# Editing a minibinder against a DUF2019 protein

The surface this binder covers is built mostly from helices, with aromatic and aliphatic side chains lying alongside acidic residues and asparagines. It belongs to a DUF2019 domain-containing protein from Bacillales. All structures and changes in binding described here are computed, not measured.

Target sequence: MKNDELIEEYVSLIIEQGKAFEDANDKLNNKLDSRAEKIFEKISKSNQLKKMIMYLNHENDYVKFAVASKVYSFEPELSKEALKKVADGDSLLKMVVEITLNEINN

Starting minibinder, 93 residues: MSKPISKEELEEIYQEVLKEVDEKFKDLPEEEKERLKEFLRLVFKRMAKLDPEERQEKLEEFLELLDKLYDGPSKLALIRLFRNGMTIIRSVQ

A model of the two together, with the target as the first chain:
């Protein structure tokens, strides 16, 4: 699978994972998490992590949070901006992201 | 609740949550349970520093999130979200 296709597959899995989370579908969420992590390992081994930075601007809050967790160490300011947008939203992620932001700002 | 929760009451709730994690997540690898407990400690530490009314509001929001964690179908999904939060926090430390 080409590198651009790997990142798009990762993002697609995270979007589906967010839906499974909202639906309380734990079996599907676990399957999607396992698949997404395997795809991420391929992205990391091919040195394509920087291509993920553009997805910090994705409209889906689960994508923003997942991508931020992967690129924070080398793109902290853009990741913080994405996290602030998640914390301002209405998603179930809001509280987890608020706590994360409070900890990294202190 | 007729008055905001005190720091002492918050600590009691925290200890009860830790016991429930050990009980409800006994089948998880110990490393994953420790990551969950580490995030929980940061949550309660933060709440203890808030004004009493803010502490009460945040505690209620957090307990609603924990109800989803404890009651089955979202359990591992919530742990995965806490993992992402801890990954970010550890990258700063």
């Amino acid at each position: 699978m080409k590198n651009d296709e790997l990142i798009e597959e990762y993002v697609s899995l995270i979007i589906e994972q967010g839906k499974a989370f909202e639906d309380a579908n734990d079996k599907l969420n676990n399957k999607l998490d396992s698949r997404a992590e395997k795809i991420f390992e391929k992205i990391s081994k091919s040195n394509q992590l920087k291509k993920m930075i553009m997805y910090l601007n994705h409209e889906n809050d689960y994508v923003k949070f997942a991508v931020a967790s992967k690129v924070y160490s080398f793109e902290p300011e853009l990741s913080k901006e994405a996290l602030k947008k998640v914390a301002d939203g209405d998603s179930l992620l809001k509280m987890v992201v608020e706590i994360t932001l409070n900890e990294i700002n202190n | 609740m007729s008055k905001p929760i005190s720091k002492e009451e918050l600590e009691e709730i925290y200890q009860e949550v830790l016991k429930e994690v050990d009980e409800k997540f006994k089948d998880l690898p110990e490393e994953e349970k420790e990551r969950l407990k580490e995030f929980l400690r940061l949550v309660f530490k933060r709440m203890a520093k808030l004004d009493p009314e803010e502490r009460q509001e945040k505690l209620e929001e957090f307990l609603e999130l924990l109800d989803k964690l404890y009651d089955g179908p979202s359990k591992l999904a919530l742990i995965r979200l806490f993992r992402n939060g801890m990954t970010i926090i550890r990258s700063v430390q």

The binder's helix 4 runs from target Phe21 and Asp33 to a largely hydrophobic pocket around target Phe65, Tyr72 and Ile104. Its helices 2 and 3 meet the target stretch from Met95 to Glu103. Each mutant is made from, and compared with, the current lead, which is initially the starting design. Edited residues always belong to the binder.

## Leu42 to Arg and Arg80 to Thr

Changing Leu42 to Arg and Arg80 to Thr gives a mutant predicted to bind worse. In the current lead, Leu42 on helix 2 rests against target Glu103, and Arg80 on helix 4 forms a salt bridge with target Asp33. Losing that charge pair is a plausible cost, but the mutant cannot be placed reliably on the target, and either edit could be responsible.

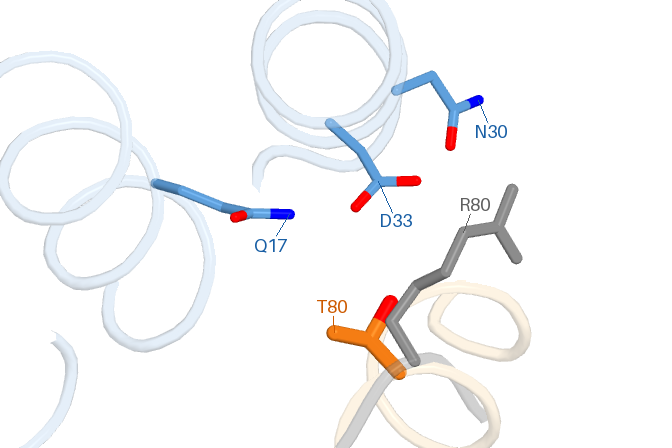
Arg80 to Thr beside target Gln17, Asn30 and Asp33, with the old side chain gray, the new one orange and target residues blue. These views use one predicted model apiece and draw its polar contacts as dashes; the discussion ignores those that don't recur across predictions.

## Ile89 to Met

Ile89 to Met, on helix 4, ranks lower. The isoleucine lies against target Thr100 and Glu103, while the methionine mutant has no trustworthy bound structure. A compact, branched side chain may fit here better than a long, flexible one.

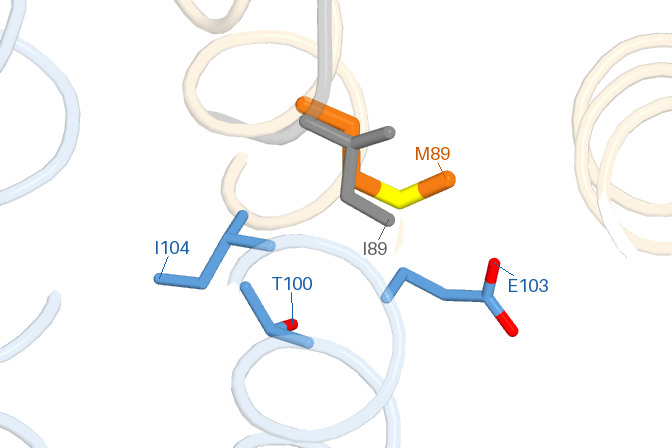
Ile89 to Met with target Thr100, Glu103 and Ile104.

## Phe39 to Tyr, Glu61 to Ile and Leu76 to Phe

Together, Phe39 to Tyr, Glu61 to Ile and Leu76 to Phe leave predicted binding about the same, so the starting design stays. On helix 2, Tyr39 keeps target Val96 but loses Ile99. On helix 3, Ile61 removes a negative charge near target Glu98 and only grazes Met95. Phe76 meets target Asn30 as leucine does, and binder Thr87 picks up target Ser69. Gains and losses may cancel.

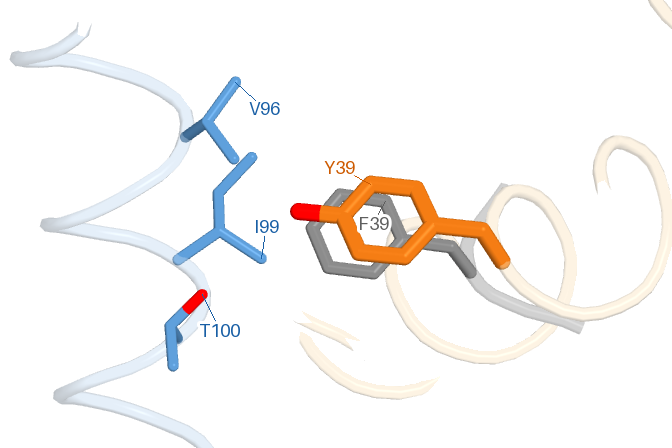
Phe39 to Tyr with target Val96, Ile99 and Thr100.

## Arg46 to Gln and Leu76 to Tyr

With Arg46 to Gln and Leu76 to Tyr, the mutant is predicted to bind far better and becomes the current lead. Arg46, on helix 2, simply leans on target Asn102. Gln46 keeps that contact, adds target Ile99, and hydrogen bonds to the Ile99 backbone, Asn102 and Glu103. An amide can both donate and accept hydrogen bonds, which suits this polar patch.

Tyr76 gives up leucine's contact with target Asn30 and just brushes Asp26. Elsewhere, binder Lys45 gains a salt bridge to target Glu103, and binder Ser74 a hydrogen bond to the target Ala24 backbone. The glutamine network is an attractive explanation, but neither edit is tested alone.

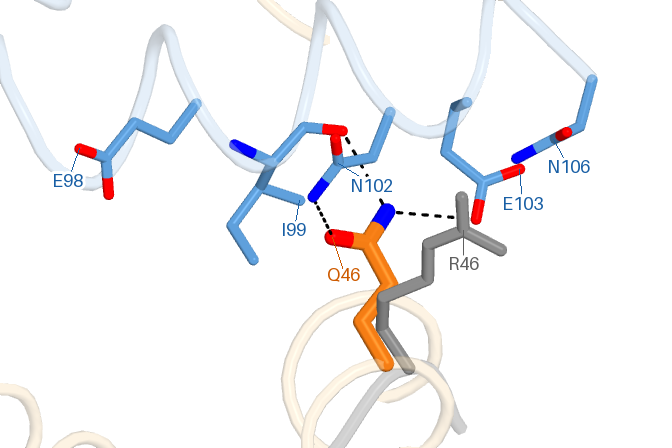
Arg46 to Gln with target Ile99, Asn102 and Glu103.

## Pro73 to Leu, Arg80 to Glu and Phe82 to Tyr

The combination of Pro73 to Leu, Arg80 to Glu and Phe82 to Tyr is computed to be unfavorable. Leu73, in the loop before helix 4, makes fuller contact than proline, reaching target Phe21 and Ala24. However, Arg80's salt bridges to target Asp26 and Asp33 vanish, and Glu80, though hydrogen bonded to target Gln17, puts a negative charge near Asp33. Tyr82 also loses phenylalanine's hold on target Val96. These costs probably outweigh the new contacts.

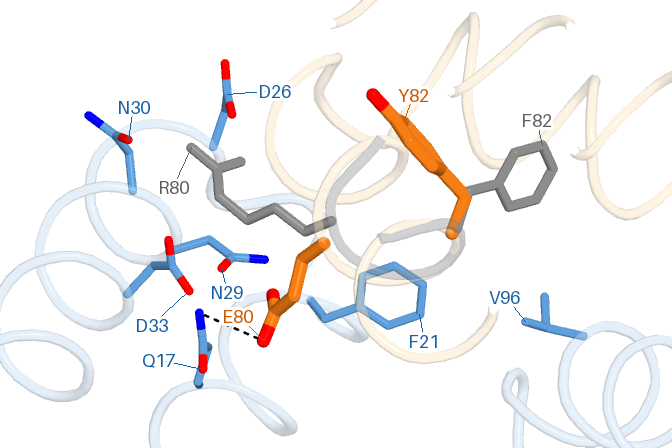
Arg80 to Glu and Phe82 to Tyr with target Gln17, Asp26, Asp33 and Val96.

## Leu65 to Met

Leu65 to Met, on helix 3, is expected to give a weaker binder. Leucine skims target Val96, whereas methionine settles against target Met95. Farther away, contacts shift around target Ala24 and Asp26, and binder Arg80 no longer lies against target Asn30. This mixed picture does not clearly explain the decline.

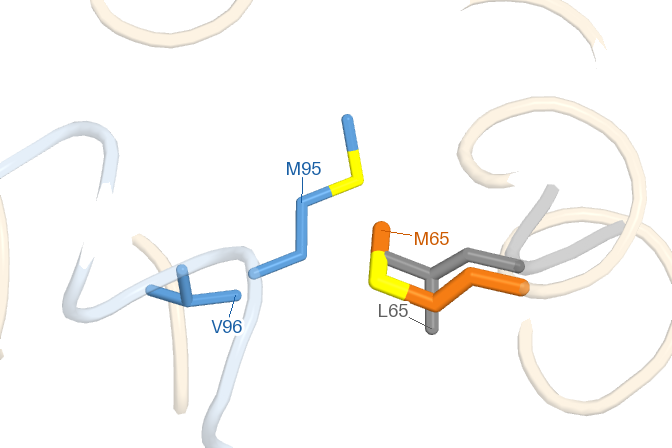
Leu65 to Met with target Met95 and Val96.

## Phe39 to Leu and Ser91 to Glu

The mutant carrying Phe39 to Leu and Ser91 to Glu ranks lower. Phe39 covers target Val96 and Ile99, but the smaller leucine makes no lasting contact, and binder Leu81 also loses Val96. Position 91, on helix 4, stays at the fringe of target Tyr72 and Ser73. Reduced hydrophobic coverage is a likely cause, although the added charge could contribute.

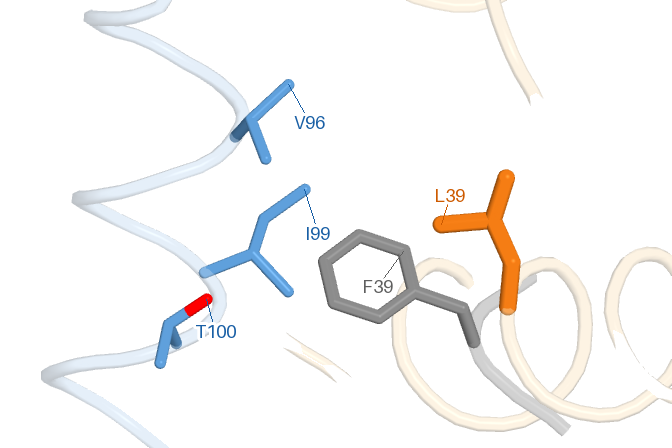
Phe39 to Leu with target Val96, Ile99 and Thr100.

## Leu42 to Val

Leu42 to Val is predicted to bind better and is carried forward. Both side chains lie against target Glu103, so the local contact explains little. Elsewhere, the backbones of binder Lys75 and Tyr76 gain hydrogen bonds to target Asp26, and binder Glu61 is no longer close to target Glu98, though binder Ser74 loses its hydrogen bond. The shorter valine may let the binder seat a little differently.

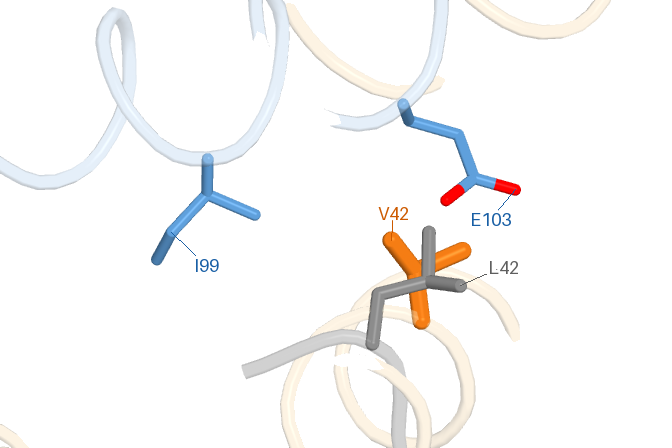
Leu42 to Val with target Ile99 and Glu103.

## Val42 to Leu and Leu78 to Tyr

Reverting Val42 to Leu while changing Leu78 to Tyr is computed to be unfavorable. Tyr78, on helix 4, engages target Phe21 more fully than leucine, and position 42 still meets target Glu103. Binder Glu61, however, leaves target Met95 and again approaches the like charge of target Glu98. This fits a preference for valine at 42, although the tyrosine's effect cannot be separated.

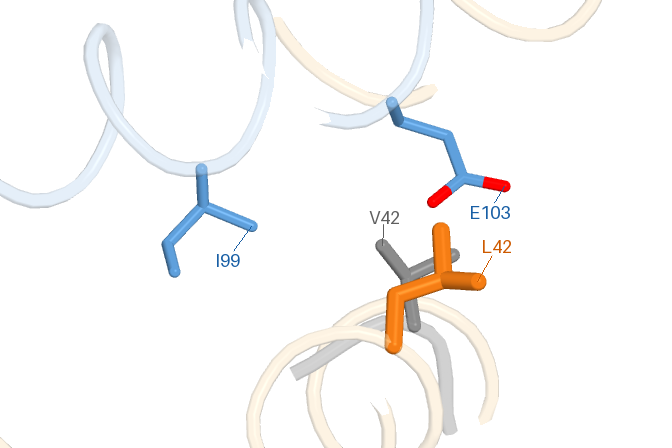
Val42 to Leu with target Ile99 and Glu103.

## Lys68 to Tyr

Lys68 to Tyr makes no appreciable difference to predicted binding and is not kept. The lysine, on helix 3, scarcely reaches target Leu92, and the tyrosine finds no stable partner. The position seems too peripheral for this swap to matter.

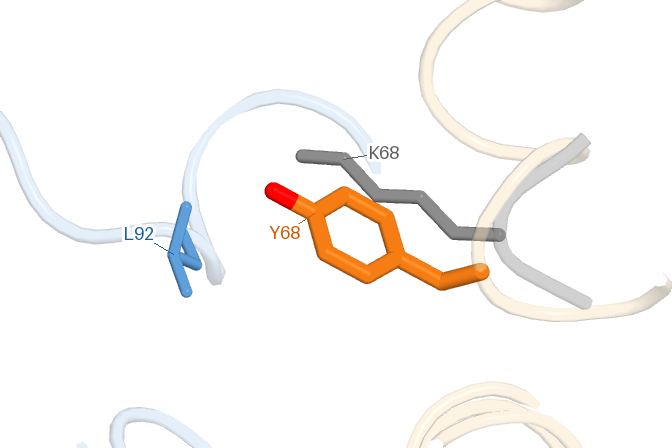
Lys68 to Tyr with target Leu92.

## Gly85 to Ala

Gly85 to Ala ranks about level with the current lead, which stays. Glycine, on helix 4, lightly touches target Phe65 and Thr100, and the added methyl also grazes Val96. Binder Ser74 gains a hydrogen bond to the target Phe21 backbone, while binder Gln46 loses its packing with target Ile99. There appears to be room for a methyl group but little reward.

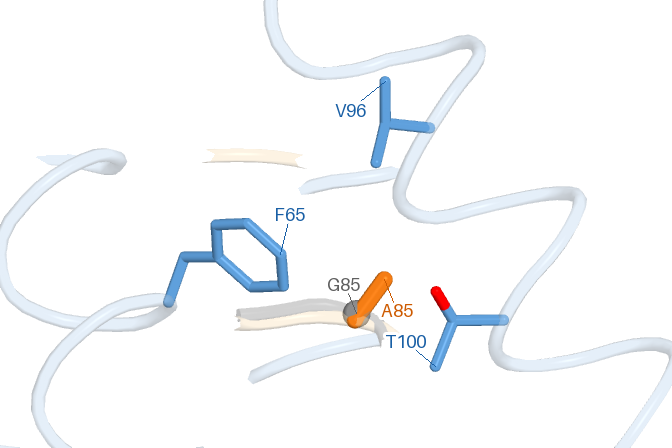
Gly85 to Ala with target Phe65, Val96 and Thr100.

## Tyr76 to Phe, Asn84 to Gln and Ile88 to Arg

A far weaker binder is expected from Tyr76 to Phe, Asn84 to Gln and Ile88 to Arg, all on helix 4. In the current lead, Tyr76 meets target Asp26 and Asn30, and Asn84 meets target Phe65 and Ser69. Ile88 fills the pocket formed by target Phe65, Ala68, Ser69, Tyr72, Leu83, Thr100 and Ile104. Burying a long, charged arginine there would probably be costly, but the edits come together and the mutant's placement is uncertain.

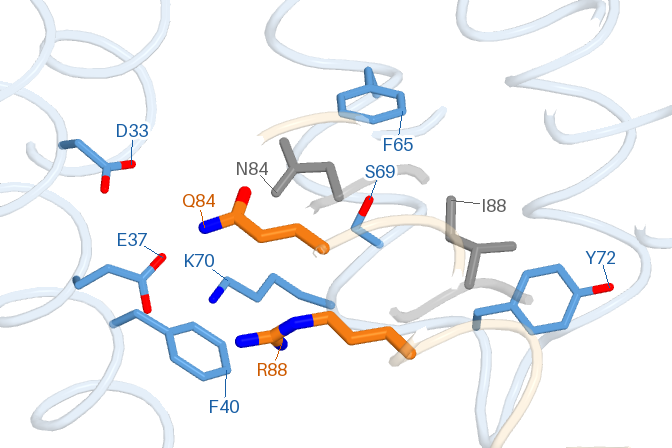
Ile88 to Arg and Asn84 to Gln with target Phe65, Ser69 and Tyr72.

## Val92 to Met

Val92 to Met is predicted to bind worse. Near the end of helix 4, valine touches both target Tyr72 and Ile104, while methionine retains only Ile104. As at position 89, a short, branched side chain seems to fit better than a longer one.

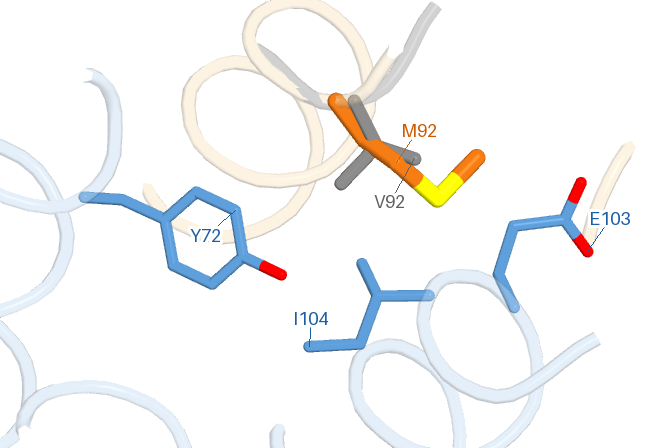
Val92 to Met with target Tyr72, Glu103 and Ile104.

## Val43 to Ile, Gln46 to Asn and Ile89 to Phe

Combining Val43 to Ile, Gln46 to Asn and Ile89 to Phe ranks far lower. No dependable complex emerges, leaving only the old contacts as a guide. Val43 sits against target Ile99, and Ile89 against target Thr100 and Glu103, so larger replacements may crowd the interface. Asparagine is a methylene shorter than glutamine and may fail to reach the target Ile99 backbone and Glu103.

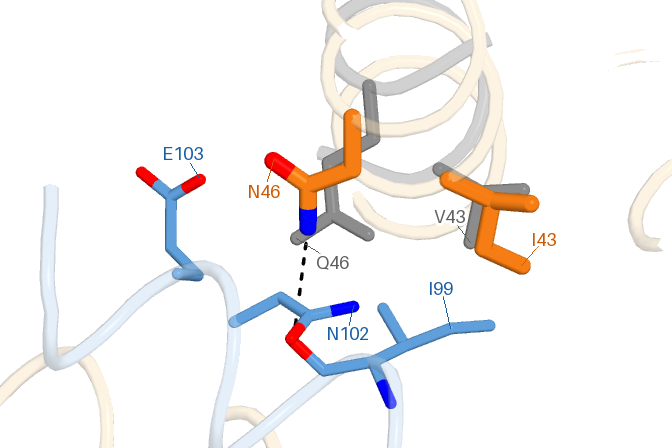
Gln46 to Asn and Val43 to Ile with target Ile99, Asn102 and Glu103.

## Glu61 to Arg, Lys75 to Phe and Phe82 to Tyr

Glu61 to Arg, Lys75 to Phe and Phe82 to Tyr are together computed to be strongly unfavorable. Arg61 largely loses glutamate's contact with target Met95. At the start of helix 4, binder residues 75 to 77 lose their backbone hydrogen bonds to target Asp26, which now bonds to binder Ser74. A helix's first turn exposes backbone NH groups that suit a carboxylate, so this loss may be expensive. Tyr82 keeps target Val96 this time.

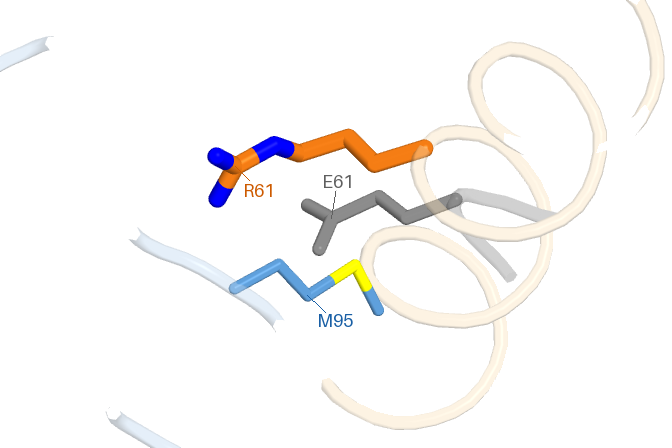
Glu61 to Arg with target Met95.

## Phe39 to Tyr and Arg80 to Glu

Pairing Phe39 to Tyr with Arg80 to Glu yields a mutant predicted to bind far worse. Tyr39 retains target Val96 and Ile99 and adds hydrogen bonds to the Val96 backbone and Thr100. Glu80 replaces the salt bridge to target Asp33 with neighboring negative charges. Repulsion is the likelier explanation, since Tyr39 also appears in an earlier neutral mutant and Glu80 in an unfavorable one.

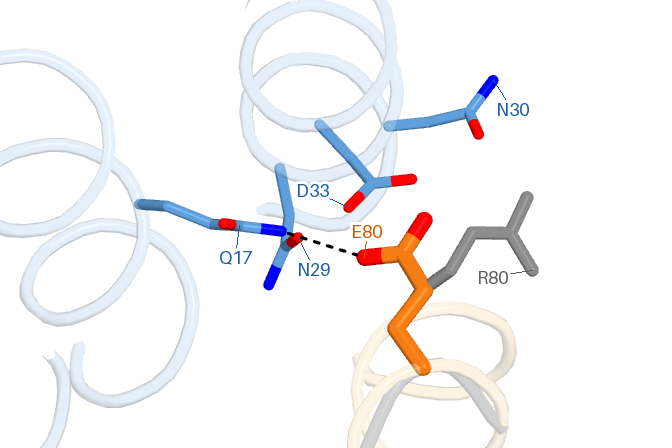
Arg80 to Glu with target Gln17, Asn29, Asn30 and Asp33.

## Ser74 to Ala, Leu81 to Thr and Asn84 to Thr

The mutant with Ser74 to Ala, Leu81 to Thr and Asn84 to Thr ranks higher and becomes the current lead. In the loop, Ala74 nestles against target Phe21 and Ala24, which serine only skims. On helix 4, Thr81 keeps target Phe21, Leu93 and Val96 but loses Phe65, while Thr84 keeps target Phe65 but loses Ser69. Better nonpolar contact in the loop may help, and the compact threonines may ease the fit, but their separate shares are unknown.

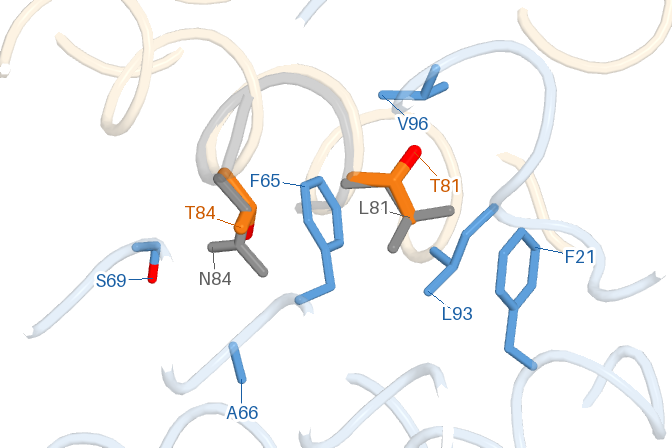
Leu81 to Thr and Asn84 to Thr with target Phe21, Phe65, Ser69, Leu93 and Val96.

## Lys58 to Phe, Arg80 to Asn and Val92 to Ser

Lys58 to Phe, Arg80 to Asn and Val92 to Ser are expected to make a much weaker binder. Position 58, on helix 3, has no persistent contact before or after. Asn80 hydrogen bonds to target Asn29 but cannot replace the salt bridge to Asp33, and Ser92 puts a polar group against target Tyr72 and Ile104. The whole binder shifts, and its Phe39 and Val42 leave the target, perhaps because helix 4 is less well anchored.

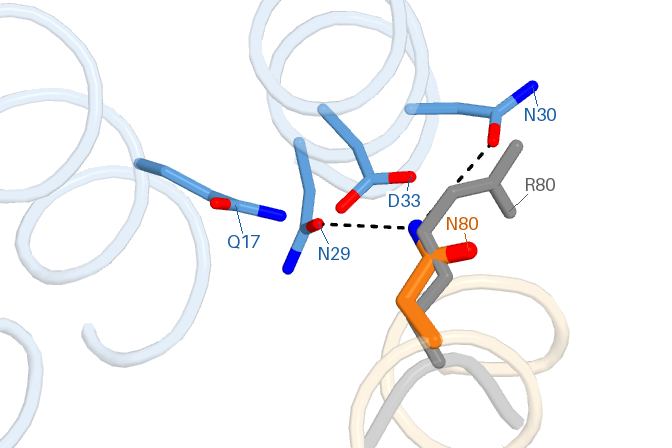
Arg80 to Asn with target Gln17, Asn29, Asn30 and Asp33.

## The final design

The best design carries Leu42 to Val, Arg46 to Gln, Ser74 to Ala, Leu76 to Tyr, Leu81 to Thr and Asn84 to Thr. It is predicted to bind far better than the start, and its interface is modelled with confidence.

Final sequence: MSKPISKEELEEIYQEVLKEVDEKFKDLPEEEKERLKEFLRVVFKQMAKLDPEERQEKLEEFLELLDKLYDGPAKYALIRTFRTGMTIIRSVQ

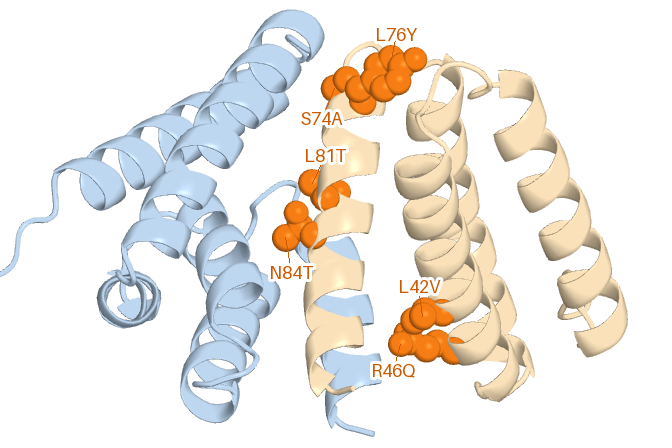
The final complex, with the target pale blue, the binder pale orange and side chains that differ from the start as orange spheres.

## What this target wants from a binder

Along binder helix 4, the predictions favor branched hydrophobic side chains: Ile88 in the pocket around target Phe65, Ile89 against target Thr100, and Val92 against target Tyr72 and Ile104. They also favor Arg80 opposite target Asp33. Every mutant replacing it ranks lower, though always alongside other edits. The best model presents the helix's first turn to target Asp26, with small residues at binder positions 74, 81 and 84.

On helix 2, the favored arrangement is an aromatic ring at 39 over target Val96 and Ile99, valines at 42 and 43, Lys45 paired with target Glu103, and Gln46 hydrogen bonding to the target Ile99 backbone, Asn102 and Glu103.

The predictions argue against methionine at binder positions 65, 89 and 92. With less certainty, because the edits are combined, they discourage an acid at 80, arginine at 88, a smaller side chain at 39, and changes that detach the helix 4 backbone from target Asp26.